Researcher: The target is human anterior gradient protein 3: IAIKKEKRPPQTLSRGWGDDITWVQTYEEGLFYAQKSKKPLMVIHHLEDCQYSQALKKVFAQNEEIQEMAQNKFIMLNLMHETTDKNLSPDGQYVPRIMFVDPSLTVRADIAGRYSNRLYTYEPRDLPLLIENMKKALRLIQSEL

The starting binder is a nanobody: EVQLVESGGGVVQPGGSLRLSCAASGFTLSDYYTYWYRQAAGIERELIAAIDTGGRTFYVDSVKGRFTISRDNSENTMYLQMNSLRAEDTGLYYCARLVPRRLPGGFVKYTFSWGQGTLVTVSS

Predicted structure:
Amino acid sequence: IAIKKEKRPPQTLSRGWGDDITWVQTYEEGLFYAQKSKKPLMVIHHLEDCQYSQALKKVFAQNEEIQEMAQNKFIMLNLMHETTDKNLSPDGQYVPRIMFVDPSLTVRADIAGRYSNRLYTYEPRDLPLLIENMKKALRLIQSEL
Amino acid sequence: EVQLVESGGGVVQPGGSLRLSCAASGFTLSDYYTYWYRQAAGIERELIAAIDTGGRTFYVDSVKGRFTISRDNSENTMYLQMNSLRAEDTGLYYCARLVPRRLPGGFVKYTFSWGQGTLVTVSS
Repeated sequence: IAIKKEKRPPQTLSRGWGDDITWVQTYEEGLFYAQKSKKPLMVIHHLEDCQYSQALKKVFAQNEEIQEMAQNKFIMLNLMHETTDKNLSPDGQYVPRIMFVDPSLTVRADIAGRYSNRLYTYEPRDLPLLIENMKKALRLIQSEL
Repeated sequence: EVQLVESGGGVVQPGGSLRLSCAASGFTLSDYYTYWYRQAAGIERELIAAIDTGGRTFYVDSVKGRFTISRDNSENTMYLQMNSLRAEDTGLYYCARLVPRRLPGGFVKYTFSWGQGTLVTVSS
């Protein structure tokens, strides 16, 4: 056994959302680093056996602009379960779900997708909207915080 | 009244062990994200461990493998088992919870609610 313990590669925490992204393990860790670094936290809830989660994951992982922003400008978290926290699920429990938390630890319920009955989900065709919402999260930090 | 009360701190030699307790009153501990932080003299508080509402745990690298966070829901108490203690573990240990607060416009903001702290001194 090596004297120096090697960390597991980030891809085991990526769960297919992008192996070059540094993924935090828990919401608590994410909130801490978001506040400390002044970066927004992006929280993705998904399930392995959900076809909609899998479809979004594929296009998310292949999109260079999303991957670049996630690597450099966000604290990133993915959770392989439906949320039990009402503050991350204000409109019910569904996956996939993407929520943003700003560095003041405010859940940005105002950053929503296009579906009125599932405000925080995205389909593969909605990647341009997701990109714009990530940029919105970054702009709000500059103007509000 | 809402309180977090830490206990179990003390003086211990390097390599020793301590178990800290965080007793919660006025709220159900398992409904909140809860944490152990520590503060050495002259330094800001640092996160060391956390436990979520479902019991999932997190540790910073400096304590991983040595410290164990746990929760006893029937006693409404969170614990930190600290093993293989080192001099750099000396400090004031706080438990904390994240409290969600409703804001105008439907936003939710989390704020930390802290206990008073319990002192751990690791020295020979």

Where do they meet?

Modeller: Every structure and binding outcome here is a computational prediction, not a measurement. Numbering runs sequentially along each chain, without an antibody scheme. The binder's CDR1, CDR2 and framework face a target helix spanning Tyr27 to Lys36, while CDR3 pairs with the target strand at Leu105 to Val107. Mutations carry forward only when they improve on the parent sequence, the best design so far.

Researcher: Round 1 is T57I/F58D/F107N/V108I. In CDR2, Thr57 grazes target Thr26, and Phe58 touches Thr26 and Glu29. In CDR3, Phe107 meets target Thr106 and Asp110, and Val108 meets Asn87. What happens?

Modeller: The set is predicted to be tolerated, with no net gain. Binder Asn107 hydrogen-bonds to the target backbone at Ala109 and Asp110, and Ile108 adds packing against target Val107. Lost helix contacts may offset these additions.

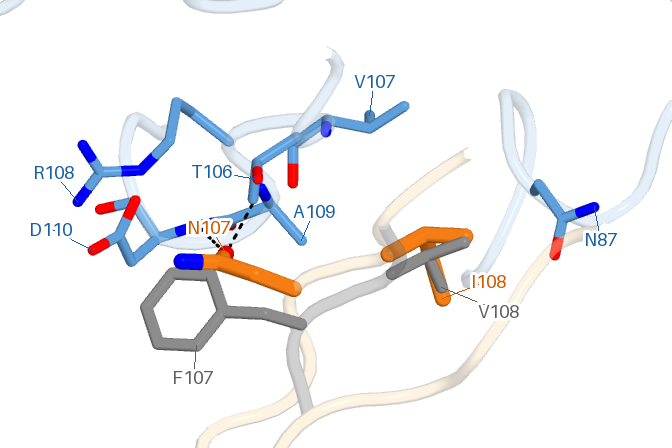
F107N/V108I near target Asn87 and Thr106 to Asp110, with old side chains gray, new ones orange and target residues blue. Throughout, dashed lines are the polar contacts of just the one model drawn; the text follows the consensus of the predictions, so the two can differ.

Researcher: What about V108Q? Besides touching target Asn87, the valine shares a backbone hydrogen bond with target Val107.

Modeller: That is predicted to be severely damaging, and no reliable pose emerges. Valine and isoleucine both favor extended strands, so a branched hydrophobic residue may support the backbone pairing better than glutamine.

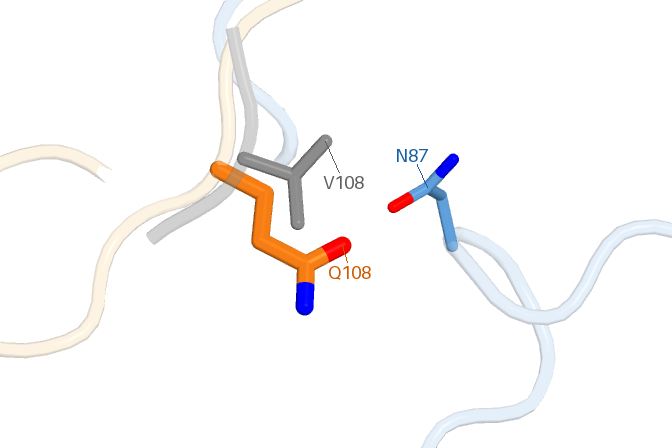
V108Q beside target Asn87.

Researcher: F107G removes the ring lying against target Thr106 and Asp110. What follows?

Modeller: Predictions show a tolerated, neutral change. Glycine only brushes target Val107 and Ala109, suggesting that the ring contributes little overall.

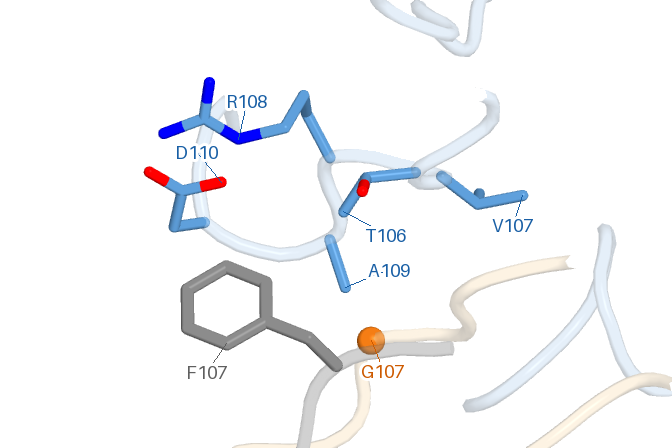
F107G beside target Thr106 to Asp110.

Researcher: And Y110L? The tyrosine contacts target Tyr27, Leu31, Leu105 and Val107, and hydrogen-bonds to Asp85 and the Leu105 backbone.

Modeller: It is predicted to be damaging, leaving the binder's placement uncertain. Leucine probably lacks the reach to bridge helix and strand as tyrosine does.

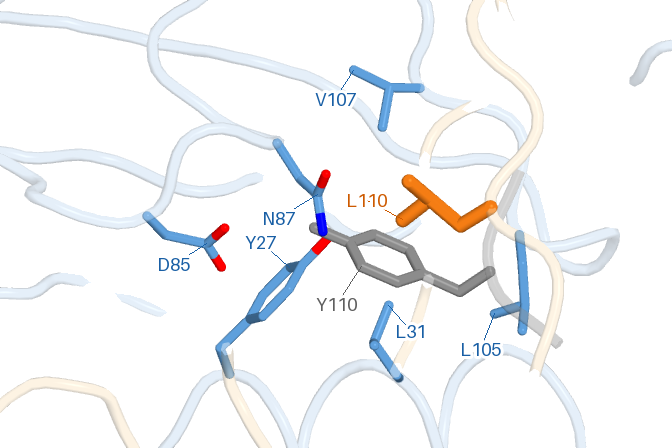
Y110L among target Tyr27, Leu31, Asp85, Leu105 and Val107.

Researcher: F107Y adds a hydroxyl to the ring touching target Thr106 and Asp110. How does it fare?

Modeller: Tyrosine is predicted to be tolerated, without benefit. It keeps both contacts and hydrogen-bonds to target Asp110, perhaps merely replacing a bond to water.

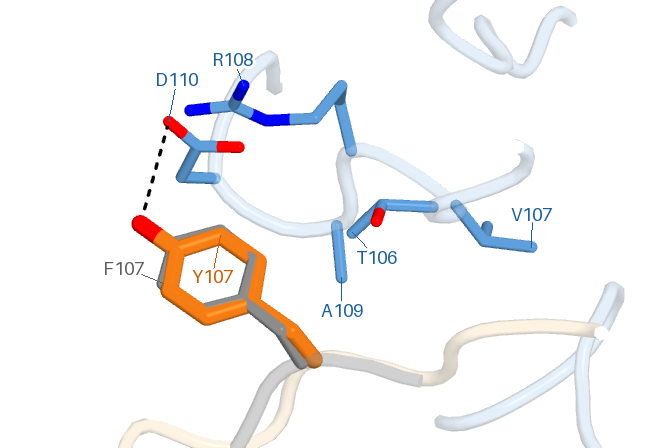
F107Y beside target Thr106 to Asp110.

Researcher: Round 6 is Y33F/F58K/P100Q/G106F. CDR1's Tyr33 touches target Tyr27 and Glu28 and bonds to Asp85, while binder Phe58 meets Thr26 and Glu29. CDR3's Pro100 and Gly106 skim target Asn87 and Ala109, respectively.

Modeller: Together they are predicted to be tolerated, level with the parent sequence. In a shifted pose, binder Phe33 reaches target Phe32, Lys58 forms a salt bridge with target Glu29, Gln100 bonds to target Asn87, and Phe106 meets target Pro90 and Leu119. Other helix contacts disappear, so this looks like an even trade.

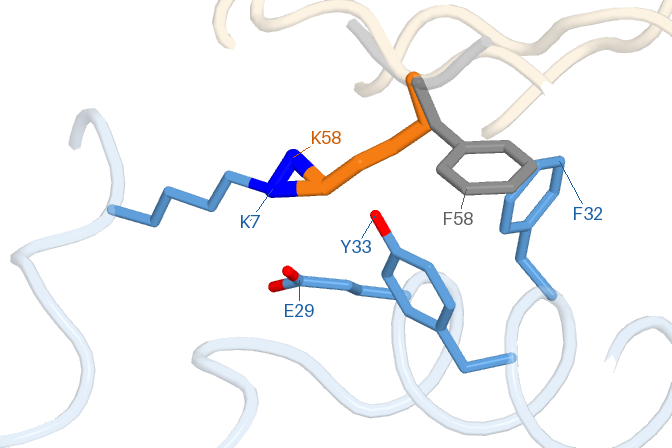
F58K near target Lys7, Glu29, Phe32 and Tyr33, with the old binder overlaid on the new pose.

Researcher: What of D52N/F58N/R102Y/Y110V? Binder Asp52 has a backbone hydrogen bond with target Glu28, Phe58 touches target Thr26 and Glu29, Arg102 bonds to target Asn87, and Tyr110 spans helix and strand.

Modeller: The predicted effect is neutral, so these are tolerated. The pose shifts, with binder Asn52 and Tyr102 making only glancing contacts and Asn58 resting on target Thr26. Binder Val110 retains target Leu31 and the backbone bond to Leu105. New contacts from binder Tyr33 to target Leu79 and His81 may compensate for the missing ring.

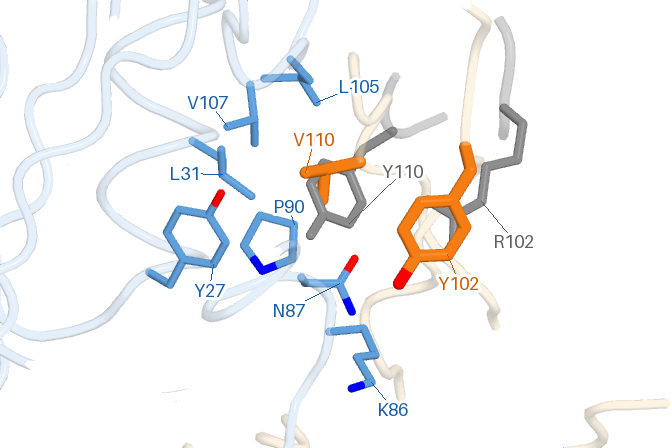
R102Y/Y110V near target Tyr27, Leu31, Lys86, Pro90 and Leu105.

Researcher: Round 8 is A50M/R56Y/F58K/Y110V. In CDR2, Ala50 touches target Glu28, Arg56 grazes target His81, and Phe58 meets target Thr26 and Glu29. Binder Tyr110 again spans helix and strand.

Modeller: This combination is predicted to be highly damaging and yields no dependable pose. F58K and Y110V each appear in tolerated sets, so context seems to matter, and no single mutation can be blamed.

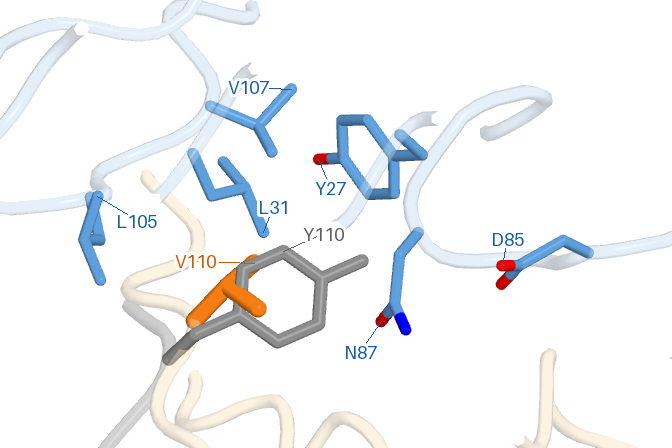
Y110V among target Tyr27, Leu31, Asp85, Leu105 and Val107.

Researcher: What does F58D do alone, replacing the ring against target Thr26 and Glu29?

Modeller: It is predicted to be advantageous and enters the parent sequence. The aspartate touches target Phe32, and binder Tyr110 switches its hydrogen bond from target Asp85 to Tyr27. The contacts do not readily explain the gain, since the new acid sits near target Glu29, also negative.

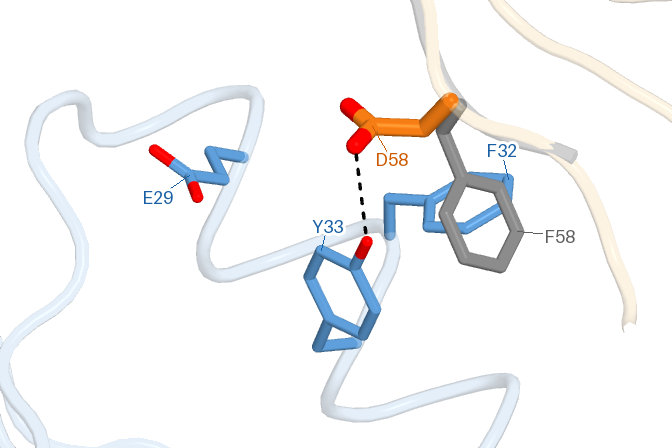
F58D near target Glu29, Phe32 and Tyr33, with the old binder overlaid on the new pose.

Researcher: And D52L? That aspartate now only skims target Thr26 and Glu28.

Modeller: Leucine is predicted to be tolerated, with little change. It rests against target Glu29, while binder Tyr110 loses target Val107, possibly cancelling any benefit.

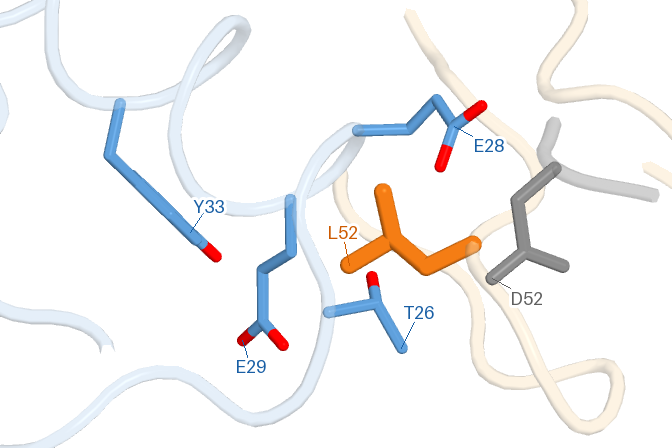
D52L near target Thr26, Glu28, Glu29 and Tyr33.

Researcher: Round 11 is T53R/D58F/R101L/F107N. Binder Thr53 and Arg101 have no steady contacts, Asp58 touches target Phe32, and Phe107 now meets target Arg108 and Asp110.

Modeller: The set is predicted to be advantageous, and all four carry forward. Binder Arg53 forms a salt bridge with target Glu28, and the restored Phe58 covers target Glu29, Phe32 and Tyr33. Binder Asn107 bonds to target Asp110 and the backbone of Ala109 and Asp110, while Leu101 finds no lasting partner. Better charge matching and added hydrogen bonds plausibly help, but the contributions cannot be separated.

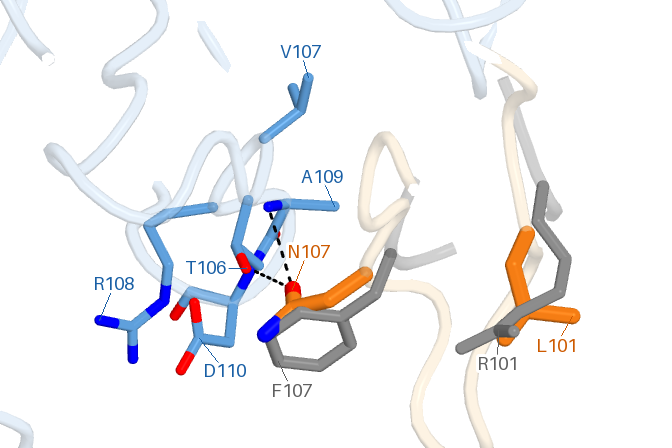
R101L/F107N with target Thr106 to Asp110.

Researcher: How does Y110L fare in this parent sequence, where the tyrosine bonds to target Tyr27 and touches Leu105 and Val107?

Modeller: Here it is predicted to be strongly damaging. Leucine contacts target Leu31 and Val107 and keeps the backbone bond to Leu105, but loses Tyr27. Backbone pairing apparently cannot replace the ring and hydroxyl in this setting.

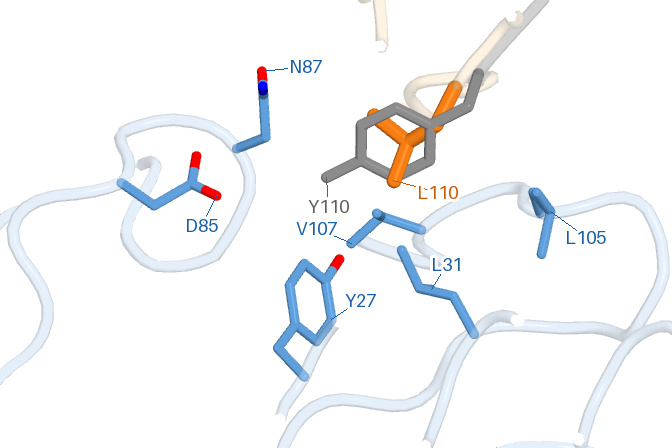
Y110L among target Tyr27, Leu31, Leu105 and Val107.

Researcher: What about Y33K? This tyrosine now lies against target Glu28 and Leu31, bonding to the Glu28 backbone.

Modeller: A severely damaging effect is predicted. Lysine makes a salt bridge with target Glu28, but in a different pose and without Leu31. Charge pairing seems a poor substitute for that hydrophobic contact.

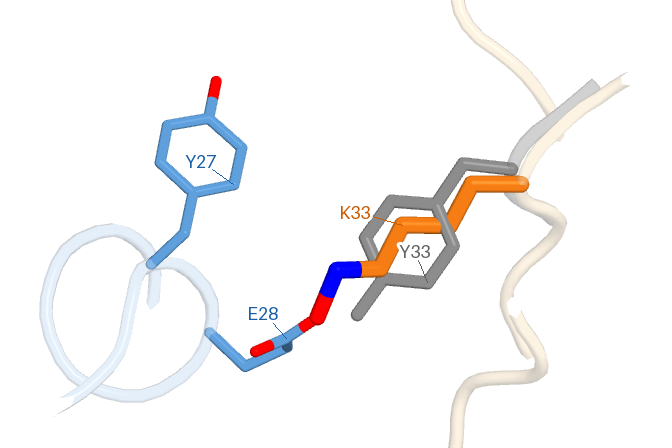
Y33K near target Tyr27 and Glu28, with the old binder overlaid on the new pose.

Researcher: Y35T replaces a CDR1 tyrosine that hydrogen-bonds to target Gln35. What results?

Modeller: It is predicted to be tolerated, neither better nor worse. Threonine makes no persistent contact, but binder Phe112 gains target Gln35 and Leu105, perhaps compensating.

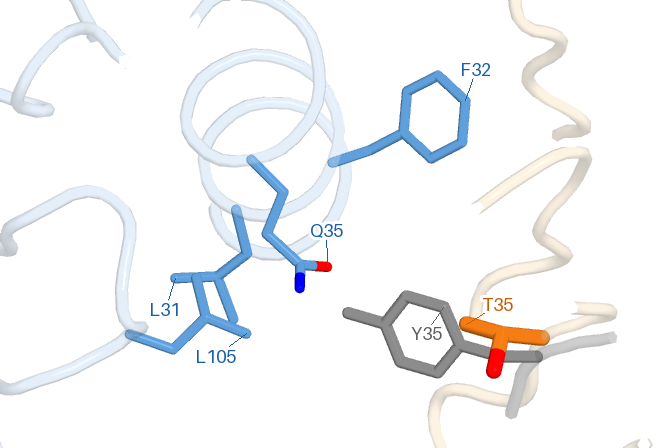
Y35T near target Leu31, Phe32, Gln35 and Leu105.

Researcher: And R53K, at the salt bridge to target Glu28?

Modeller: The swap is predicted to be tolerated, leaving the parent sequence in place. Lysine has no steady partner, but binder Arg56 takes over the bridge, which probably cushions the loss.

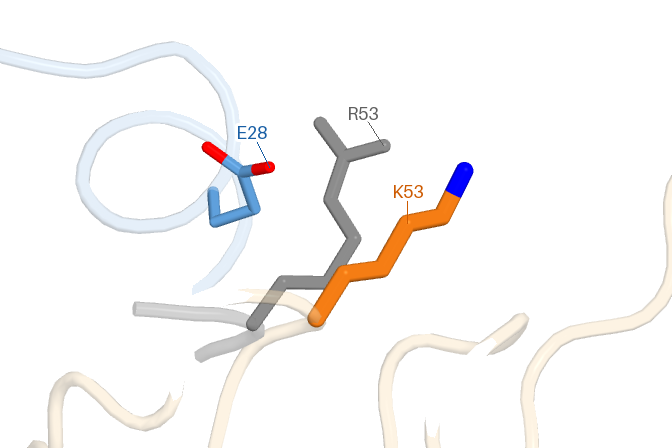
R53K beside target Glu28.

Researcher: Y35S puts serine in place of the tyrosine bonded to target Gln35. What then?

Modeller: Serine is also predicted to be tolerated, without improvement. Like threonine, it loses the contact, suggesting that this hydrogen bond is dispensable.

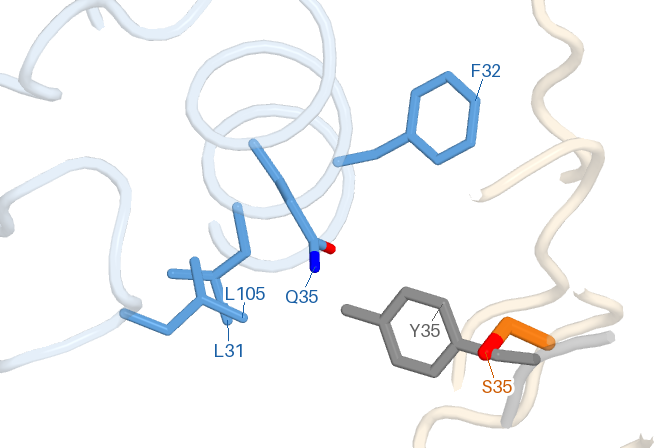
Y35S near target Leu31, Phe32, Gln35 and Leu105.

Researcher: What about R102T in CDR3? The arginine now just brushes target Lys86 and Asn87.

Modeller: This is predicted to be slightly advantageous and is kept. Threonine has no stable target contact, so the interface offers no clear explanation.

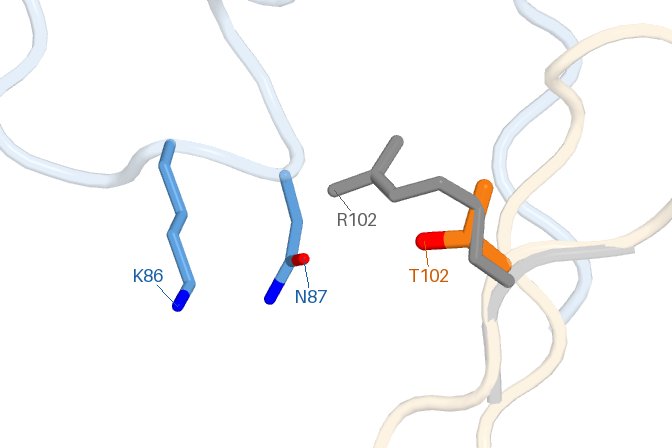
R102T near target Lys86 and Asn87.

Researcher: Y33L changes the tyrosine lying against target Glu28 and Leu31. How does it compare?

Modeller: Predicted to be slightly advantageous, it joins the parent sequence. Leucine preserves both contacts. Given the lysine result, hydrophobic packing seems to matter here more than an aromatic ring.

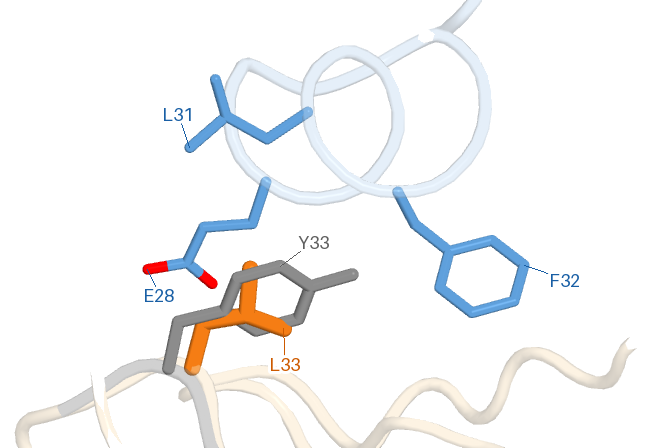
Y33L near target Glu28, Leu31 and Phe32.

Researcher: Round 19 is Y35H/D52H/F58W/G106V. Binder Tyr35 bonds to target Gln35, Asp52 touches target Glu28, Phe58 covers target Glu29, Phe32 and Tyr33, and Gly106 grazes target Ala109.

Modeller: The group is predicted to be severely damaging. Binder His35 touches target Glu28, which His52 only skims, Trp58 bonds to target Glu29, and Val106 meets target Ala109 and Asp110. The pose shifts, and binder Leu33 trades target Glu28 and Leu31 for Tyr27. Disturbed helix packing is a likely cause, though no mutation is isolated.

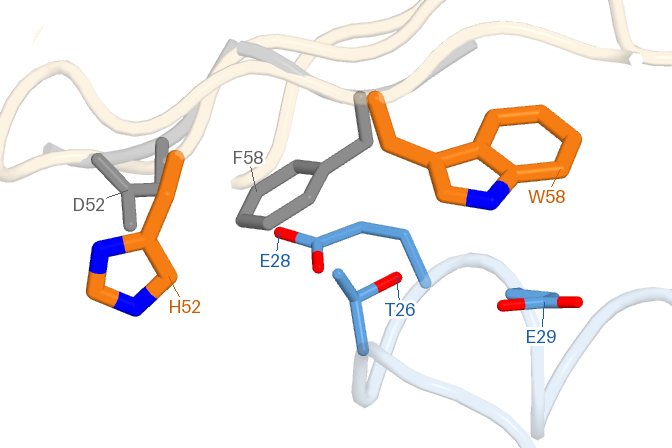
D52H/F58W near target Thr26, Glu28 and Glu29, with the old binder overlaid on the new pose.

Researcher: Which design comes out best overall?

Modeller: The one carrying Y33L/T53R/R101L/R102T/F107N, with binder Phe58 restored. It is predicted to be far better than the start, with a confidently modelled interface: EVQLVESGGGVVQPGGSLRLSCAASGFTLSDYLTYWYRQAAGIERELIAAIDRGGRTFYVDSVKGRFTISRDNSENTMYLQMNSLRAEDTGLYYCARLVPLTLPGGNVKYTFSWGQGTLVTVSS

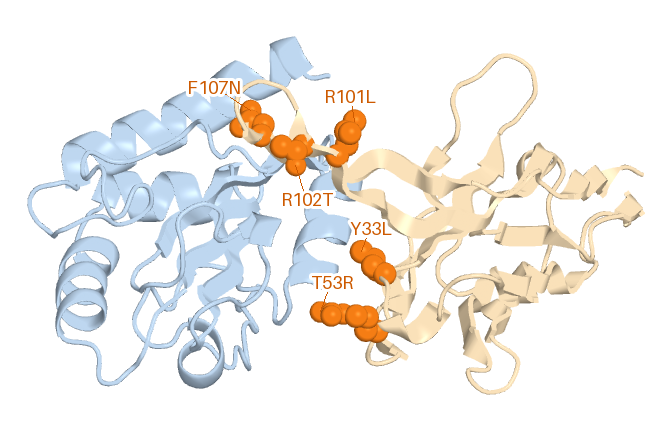
The final complex, with the target pale blue, the binder pale orange and side chains that differ from the start as orange spheres.

Researcher: What does this target want from a binder?

Modeller: The predictions favor a CDR3 that pairs its backbone with target Leu105 and Val107. That goes with a branched hydrophobic residue at binder position 108 and tyrosine at 110, reaching across to target Tyr27. Binder position 107 is permissive, although asparagine offers hydrogen bonds to target Ala109 and Asp110.

Along the helix, they favor a hydrophobic residue at binder position 33 against target Leu31, and probably a positive CDR2 side chain near target Glu28. Phenylalanine at binder position 58 covers target Phe32 and Tyr33, though it is not the only workable choice, and binder position 35 accepts small polar residues.

They disfavor glutamine at binder position 108, leucine at 110 and lysine at 33, and they caution against gaining a salt bridge or hydrogen bond at the expense of existing packing on the helix.